Engineer: Which surface of the target does the binder cover?

Analyst: A patch of two helices and their neighboring loops on a RelE/StbE family mRNA interferase toxin from Azospirillum. Every structure and binding effect here comes from evaluating computer models, not from measurement.

Engineer: The target sequence is: MAPPFGPVVARFEPVDEFQRLYRHYKDDHPGIVEPFHTFVRCKIQRPPADLPRSMRDHHLTGDLTGFRECHLAADILLIYTDKNNVVRPLLICQHDDLYGPRGKAMKKRIREFSER

The starting binder, 94 residues long, is: NKKKIEELQNKIDRLIYKLLNAPKEKRKEIYKEIFKNAKKLAKLLTESTYKYLKSVLFLMDVAADDLDEEKKKVKEYEKKVKKRRKEILKKEKQ

In silico complex, binder last:
């Protein structure tokens, strides 16, 4: 019998709400498809590969400590967690949704989705 | 059954990674392997494995952008898994 092949990988577990959001955003912004493929490939391999610099992958701070952000496009953000060998996309939003005047509501929404 | 579920999930996880890194001409073969193992896992369907299969089928759909036949097969299989879950839930209430 042959030994198992391929790298050890993380579990990929988008919340149900993310799956619907992705399909909606893809319809309006088909350019997010290739960056999302890159996100999944890089994040599920172990050890994870760095995302391209243009995707500006980073930890969030303050009220959103424990979450991560990257860019699927200049103004389209992917919010996710990566812990315990599970990569978990939570939502997609526009930059101003999080960093504009309604940002407090979006932070609440991010935390609510993470609790599902 | 716990060990068998874990083995199937680990194998499917590695196949998903392979799919995402494969050139277009090799993806159809990888889809066949994922479906084969997903069918085995669906025989052991719990709420946990159902949730896992939804995530797998999501990624298979995402990877099938320019593979119309494979996209259709993923959609059809999503319906079959959902129907099987409903059947299991009905039997558990009887």
């Amino acid at each position: 019998m042959a030994p198992p092949f391929g790298p050890v990988v993380a579990r990929f577990e988008p919340v149900d709400e993310f799956q619907r959001l992705y399909r909606h955003y893809k319809d309006d912004h088909p350019g997010i498809v290739e960056p999302f493929h890159t996100f999944v490939r890089c994040k599920i391999q172990r050890p994870p590969a760095d995302l391209p610099r243009s995707m500006r992958d980073h930890h969030l701070t303050g009220d959103l400590t424990g979450f991560r952000e990257c860019h699927l496009a200049a103004d389209i953000l992917l919010i996710y967690t990566d812990k315990n060998n599970v990569v978990r996309p939570l939502l997609i939003c526009q930059h101003d949704d999080l960093y504009g005047p309604r940002g407090k509501a979006m932070k609440k929404r991010i935390r609510e989705f993470s609790e599902r | 059954n716990k060990k068998k579920i874990e083995e199937l999930q680990n194998k499917i996880d590695r196949l998903i990674y392979k799919l995402l890194n494969a050139p277009k001409e090799k993806r159809k073969e990888i889809y066949k392997e994922i479906f084969k193992n997903a069918k085995k896992l669906a025989k052991l369907l719990t709420e946990s494995t159902y949730k896992y299969l939804k995530s797998v089928l999501f990624l298979m759909d995402v990877a099938a952008d320019d593979l119309d036949e494979e996209k259709k097969k993923v959609k059809e299989y999503e319906k079959k898994v959902k129907k099987r879950r409903k059947e299991i839930l009905k039997k558990e209430k009887q």

How do they meet?

Analyst: The binder's first helix runs past target V9, R11, R41 and I44. Its third sets F58, L59 and V62 against a largely hydrophobic area including target F12, Y22, F36 and V40. Each mutant is compared with the parent sequence, the best so far, and replaces it only if predicted to bind better.

Engineer: Is binding preserved, improved, or reduced following Y17M and K71D?

Analyst: Reduced, the prediction says. Methionine still reaches target I44 and Q45, but loses the tyrosine's hydrogen bond to Q45 and its contact with P7 and V9. Binder D13 also loses its salt bridge to target R11. Removing K71's charge from beside target K26 apparently doesn't compensate.

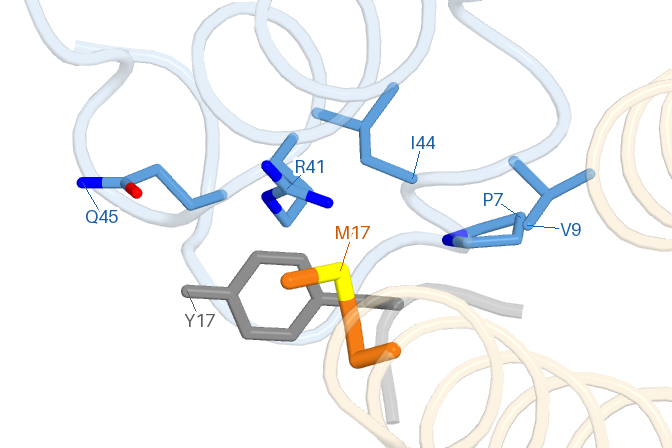
Y17M near target V9, I44 and Q45, with the old side chain gray, the new one orange and target residues blue. The close-ups each come from a single predicted structure, whose polar contacts are dashed; a bond that most other predictions lack is treated as absent in the text.

Engineer: What happens to affinity when D13Y and Y17F are introduced?

Analyst: Predicted affinity falls. Y13 hydrogen-bonds to the backbone of target F12 but has no charge to pair with R11. F17 lacks the hydroxyl that bonded to target Q45. Either loss could contribute.

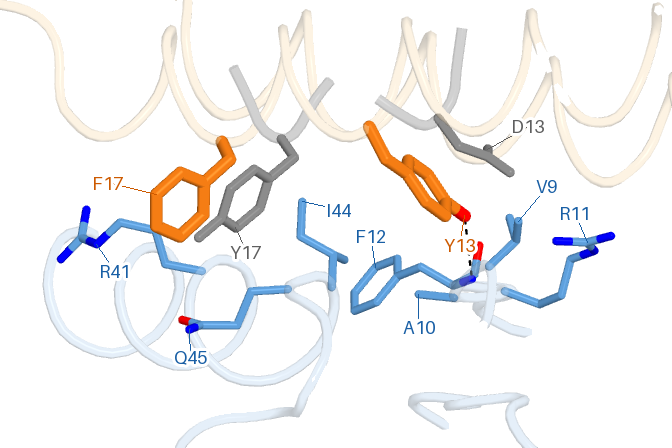
D13Y and Y17F near target R11, F12 and Q45.

Engineer: Would N10W with V62Y be a step backward?

Analyst: Yes, modelled binding worsens sharply. W10 reaches target P3, while Y62 hydrogen-bonds to H37 but leaves Y22. Binder Y17 slips off target P7 and I44, so the added bulk may disturb the wider fit.

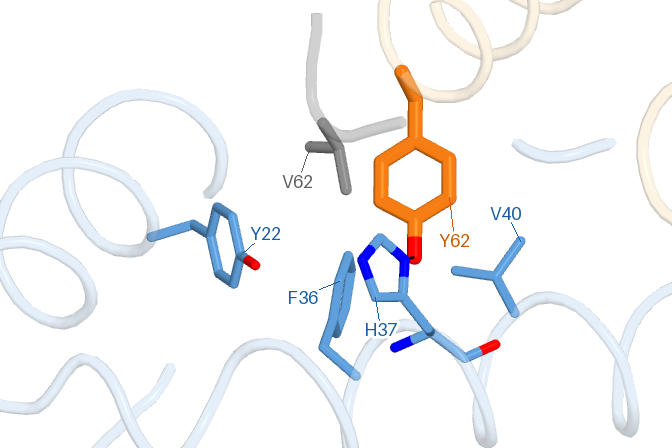
V62Y near target Y22, F36 and H37.

Engineer: Consider D13E with K75L. Does that raise, lower, or preserve binding?

Analyst: It lowers predicted binding greatly. Glutamate keeps the salt bridge to target R11, and leucine removes a positive charge near target R23. Only binder Y17's contact with target P7 disappears, so the contacts don't explain a drop this large.

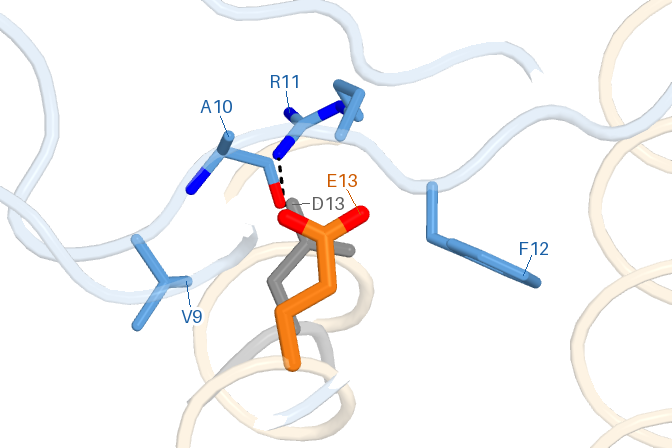
D13E near target V9 and R11.

Engineer: Can you tell me whether S55N with D65K improves or worsens binding?

Analyst: It improves it in the model. Both original residues only graze the target. N55, on the third helix, rests against target P14 and hydrogen-bonds to Q19. K65, in the following loop, forms a salt bridge with target E34 and touches H37. Both plausibly help, and this mutant becomes the parent sequence.

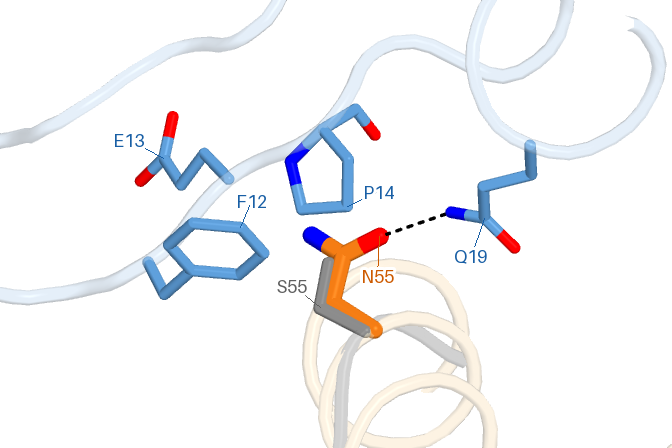
S55N near target P14 and Q19.

Engineer: Is binding preserved, improved, or reduced after K75E and E78S?

Analyst: Preserved, by prediction. On the fourth helix, S78 gives up the salt bridge to target R23, and E75 finds no lasting partner. That bridge may be dispensable. The parent sequence stays.

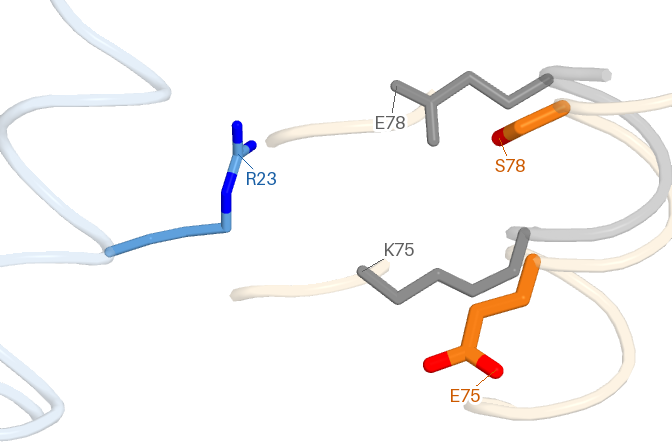
K75E and E78S near target R23.

Engineer: What happens to affinity with F58L and K65D?

Analyst: Computed affinity falls steeply. Leucine keeps target P14 and Q19 but loses the aromatic F18, Y22 and F36, probably underfilling the space among them. Restoring aspartate at 65 also breaks the bridge to target E34.

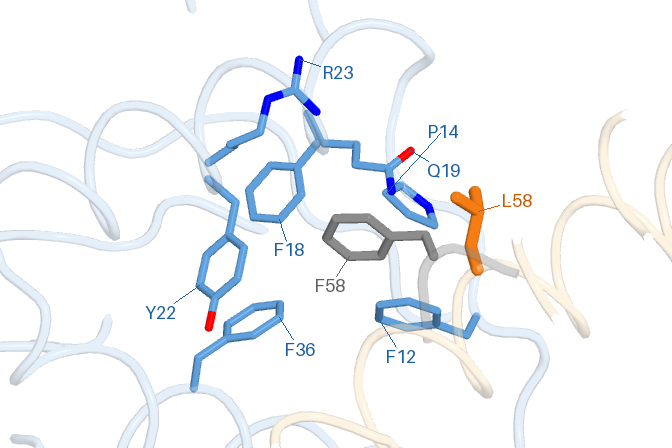
F58L near target F18, Y22 and F36.

Engineer: Would K65E with K75I be a step backward?

Analyst: Yes, predicted binding worsens. Glutamate shares the charge of target E34 and loses both that partner and H37. I75 makes no stable contact, and binder E78 parts from target R23. The charge reversal is a likely contributor.

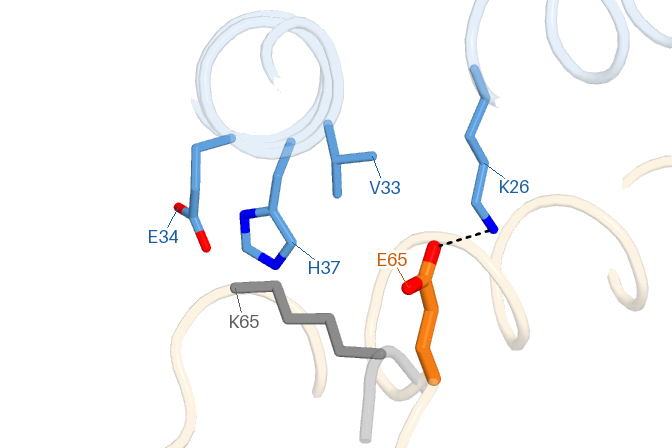
K65E near target E34 and H37.

Engineer: Consider D13N with K65L. Does that raise, lower, or preserve binding?

Analyst: The model says it lowers it. N13 touches target V9 instead of R11, and L65 keeps H37 but not E34. Each mutation neutralizes a salt bridge, so their costs can't be separated.

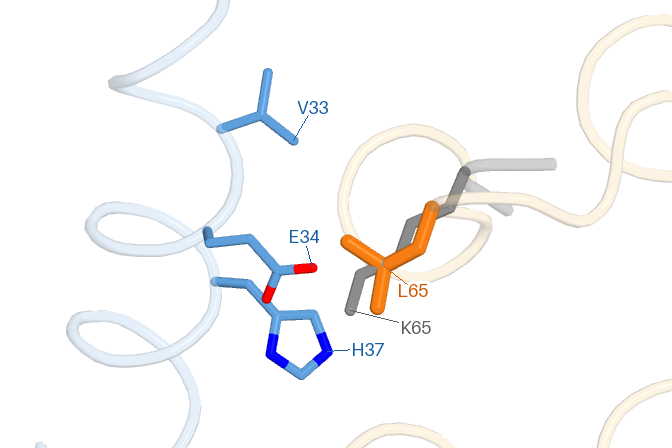
K65L near target E34 and H37.

Engineer: Can you tell me whether L20H with L59W improves or worsens binding?

Analyst: It worsens it considerably, as modelled. On the first helix, H20 keeps target H37 and V40 but loses R41. W59 extends beyond target F12 and V40 to P14, F36 and P89. More contact needn't mean a better fit: tryptophan may crowd the interface, and histidine may be too polar for its site.

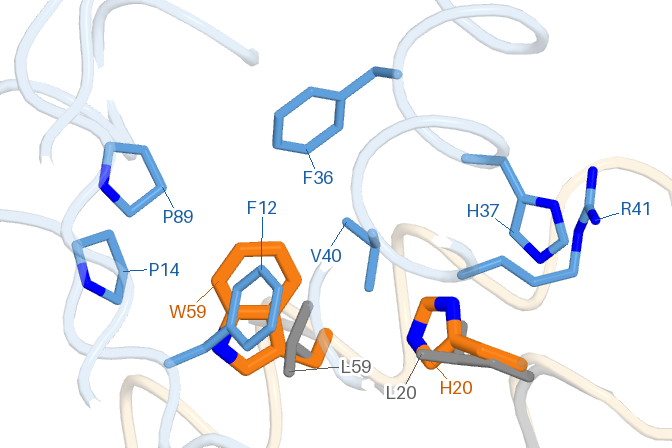
L20H and L59W near target F12, F36, V40 and R41.

Engineer: Is binding preserved, improved, or reduced following Q9E and N55A?

Analyst: It is predicted to be reduced. E9 turns a hydrogen bond with target R11 into a salt bridge. Alanine still touches target P14 but cannot bond to Q19, which may outweigh any gain.

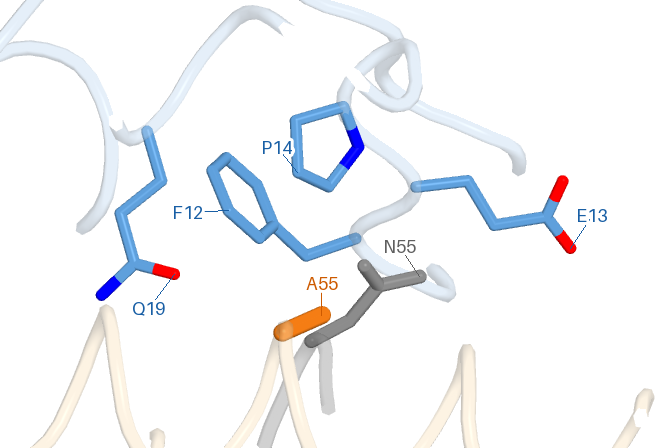
N55A near target P14 and Q19.

Engineer: What happens to affinity when Y52W and K75L go in?

Analyst: Expected affinity falls a long way. Y52 lies against target R11, whereas tryptophan finds no firm contact, and binder Q9 and D13 lose R11 too. That suggests a disrupted cluster around the arginine. However, L75, which only brushes target R23, appears in the earlier steep drop with D13E and could share responsibility.

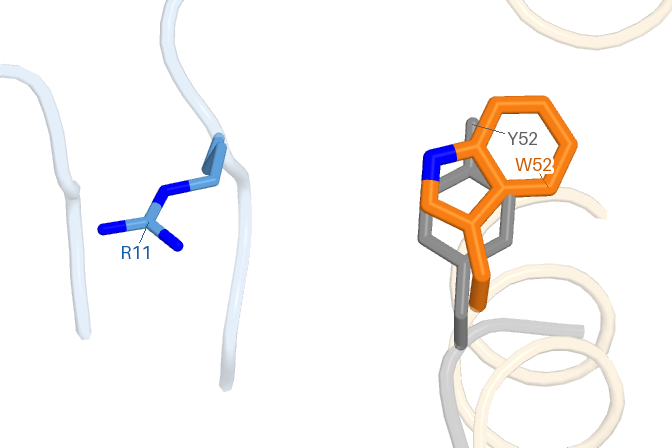
Y52W near target R11.

Engineer: Would D13E with F58H be a step backward?

Analyst: Yes, a large one in the prediction. E13 retains the bridge to target R11. H58 touches target F12 and Q19 but loses P14, F18, Y22 and F36. A smaller, more polar ring seems a poor substitute, though D13E may also contribute.

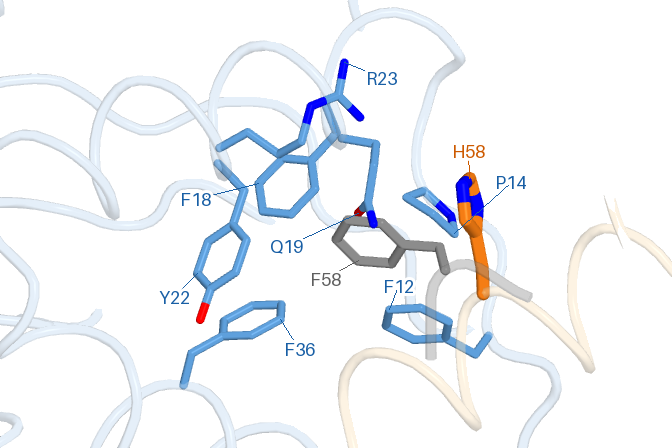
F58H near target F12, F18, Y22 and F36.

Engineer: Consider Q9L with F58T. Does that raise, lower, or preserve binding?

Analyst: It lowers modelled binding severely. Leucine cannot hydrogen-bond to target R11, threonine falls short of F18, Y22 and F36, and the binder shifts position. Leucine, histidine and threonine all lose those aromatics, suggesting that phenylalanine anchors this site.

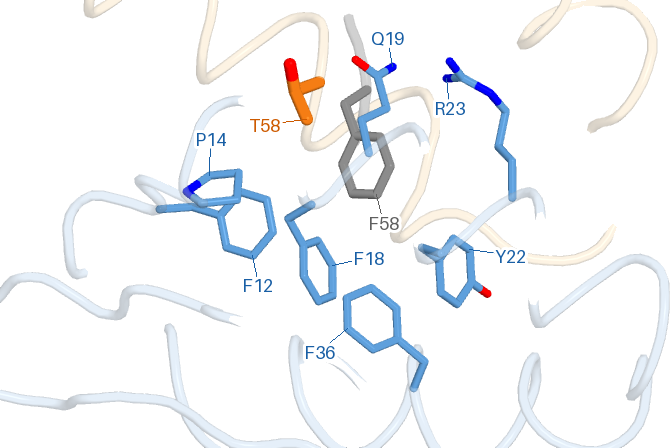
F58T near target F18, Y22 and F36.

Engineer: Can you tell me whether Y17N with R27K improves or worsens binding?

Analyst: The prediction is that it improves it. N17 keeps target V9 and Q45 but releases I44, which binder L20 picks up. K27, on the second helix, merely skims target H37, where arginine makes no lasting contact. The contacts offer no clear explanation, and neither mutation is isolated. Both enter the parent sequence.

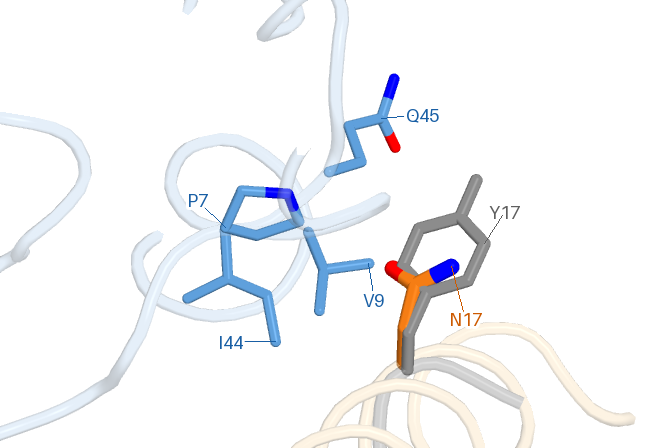
Y17N near target V9, I44 and Q45.

Engineer: Is binding preserved, improved, or reduced after N17L and D61Y?

Analyst: Preserved, in the model. L17 touches target V9 and Q45, just as asparagine does. On the third helix, D61 has no regular partner, while tyrosine lies against target Y22, R23 and K26 and hydrogen-bonds to K26. The extra contact brings no evident net gain, so the parent sequence stands.

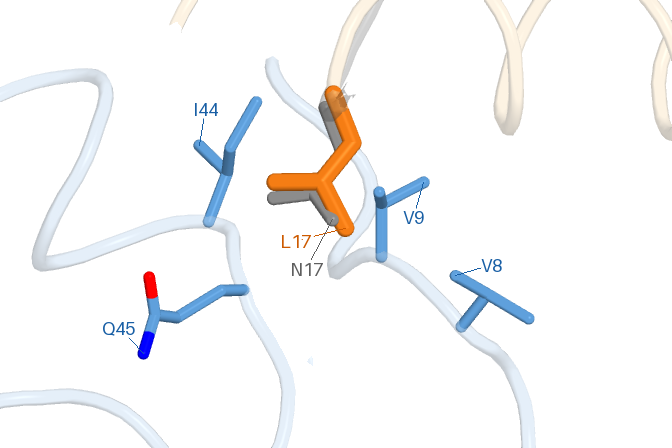
N17L near target V9 and Q45.

Engineer: What happens to affinity with R14N and L20V?

Analyst: Predicted affinity falls heavily. N14 trades contact with target V8 for a hydrogen bond to R46. Valine keeps target R41 and I44 but loses H37 and V40, suggesting it is too short to span leucine's site.

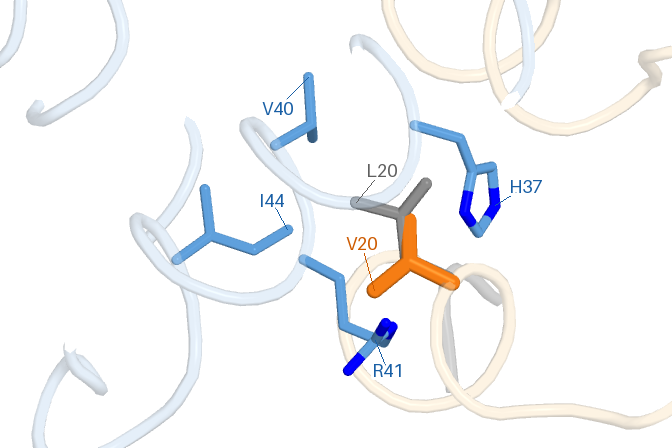
L20V near target H37, V40, R41 and I44.

Engineer: Would Q9R with D61Y be a step backward?

Analyst: No, the prediction is more like standing still. R9 puts a positive charge beside target R11, and binder D13 and Y52 lose that arginine. Y61 again reaches target Y22, R23 and K26, perhaps offsetting the losses. Neither mutation is kept.

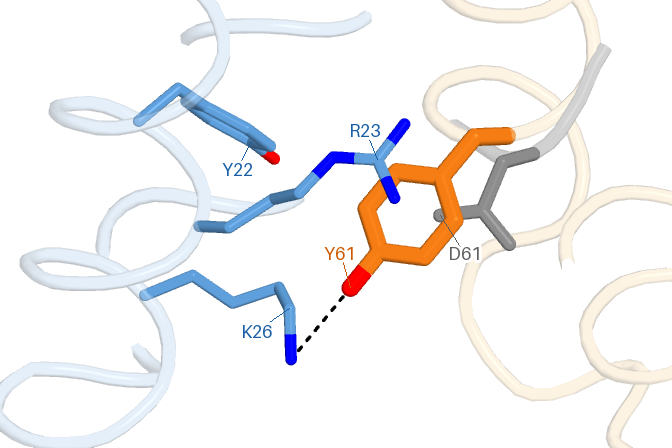
D61Y near target Y22, R23 and K26.

Engineer: Consider D13Q with R14N. Does that raise, lower, or preserve binding?

Analyst: It lowers computed binding. Q13 touches target V9 and R11 and hydrogen-bonds to the A10 backbone, but forms no salt bridge. N14 loses target V8. The new bond apparently doesn't make up for those losses.

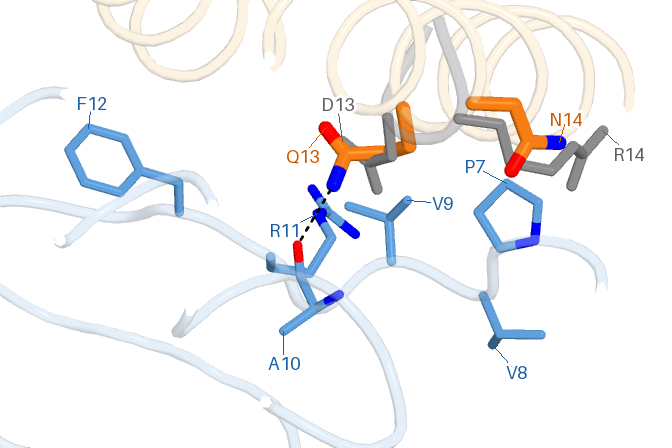
D13Q and R14N near target V8, A10 and R11.

Engineer: Which design comes out best overall?

Analyst: The one carrying Y17N, R27K, S55N and D65K. It is predicted to bind better than the start, with a confidently modelled interface. Its sequence is: NKKKIEELQNKIDRLINKLLNAPKEKKKEIYKEIFKNAKKLAKLLTESTYKYLKNVLFLMDVAAKDLDEEKKKVKEYEKKVKKRRKEILKKEKQ

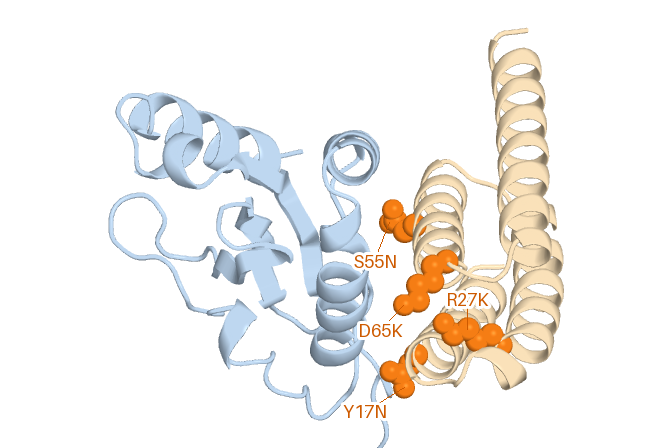
The final complex, with the target pale blue, the binder pale orange and the side chains at 17, 27, 55 and 65 as orange spheres.

Engineer: So what does this target want from a binder?

Analyst: Mutations come in pairs, so single-position preferences are inferences. The predictions favor a hydrophobic center: phenylalanine at 58 among target F12, F18, Y22 and F36, leucine at 20 and 59 against target V40, and a compact valine at 62.

Around it they favor matched polar partners: asparagine at 55 for target Q19, lysine at 65 for E34, and D13, Q9 and Y52 around R11. Every mutant replacing D13 scores worse, even with glutamate, although the Q9R and D61Y mutant holds level without its salt bridge. R14 beside target V8 also looks worth keeping. Position 17 doesn't need a ring, and the fourth helix's bridge to target R23 seems optional.

The predictions disfavor smaller or more polar residues at 20 and 58, bulkier aromatics at 52, 59 and 62, and an acidic residue at 65.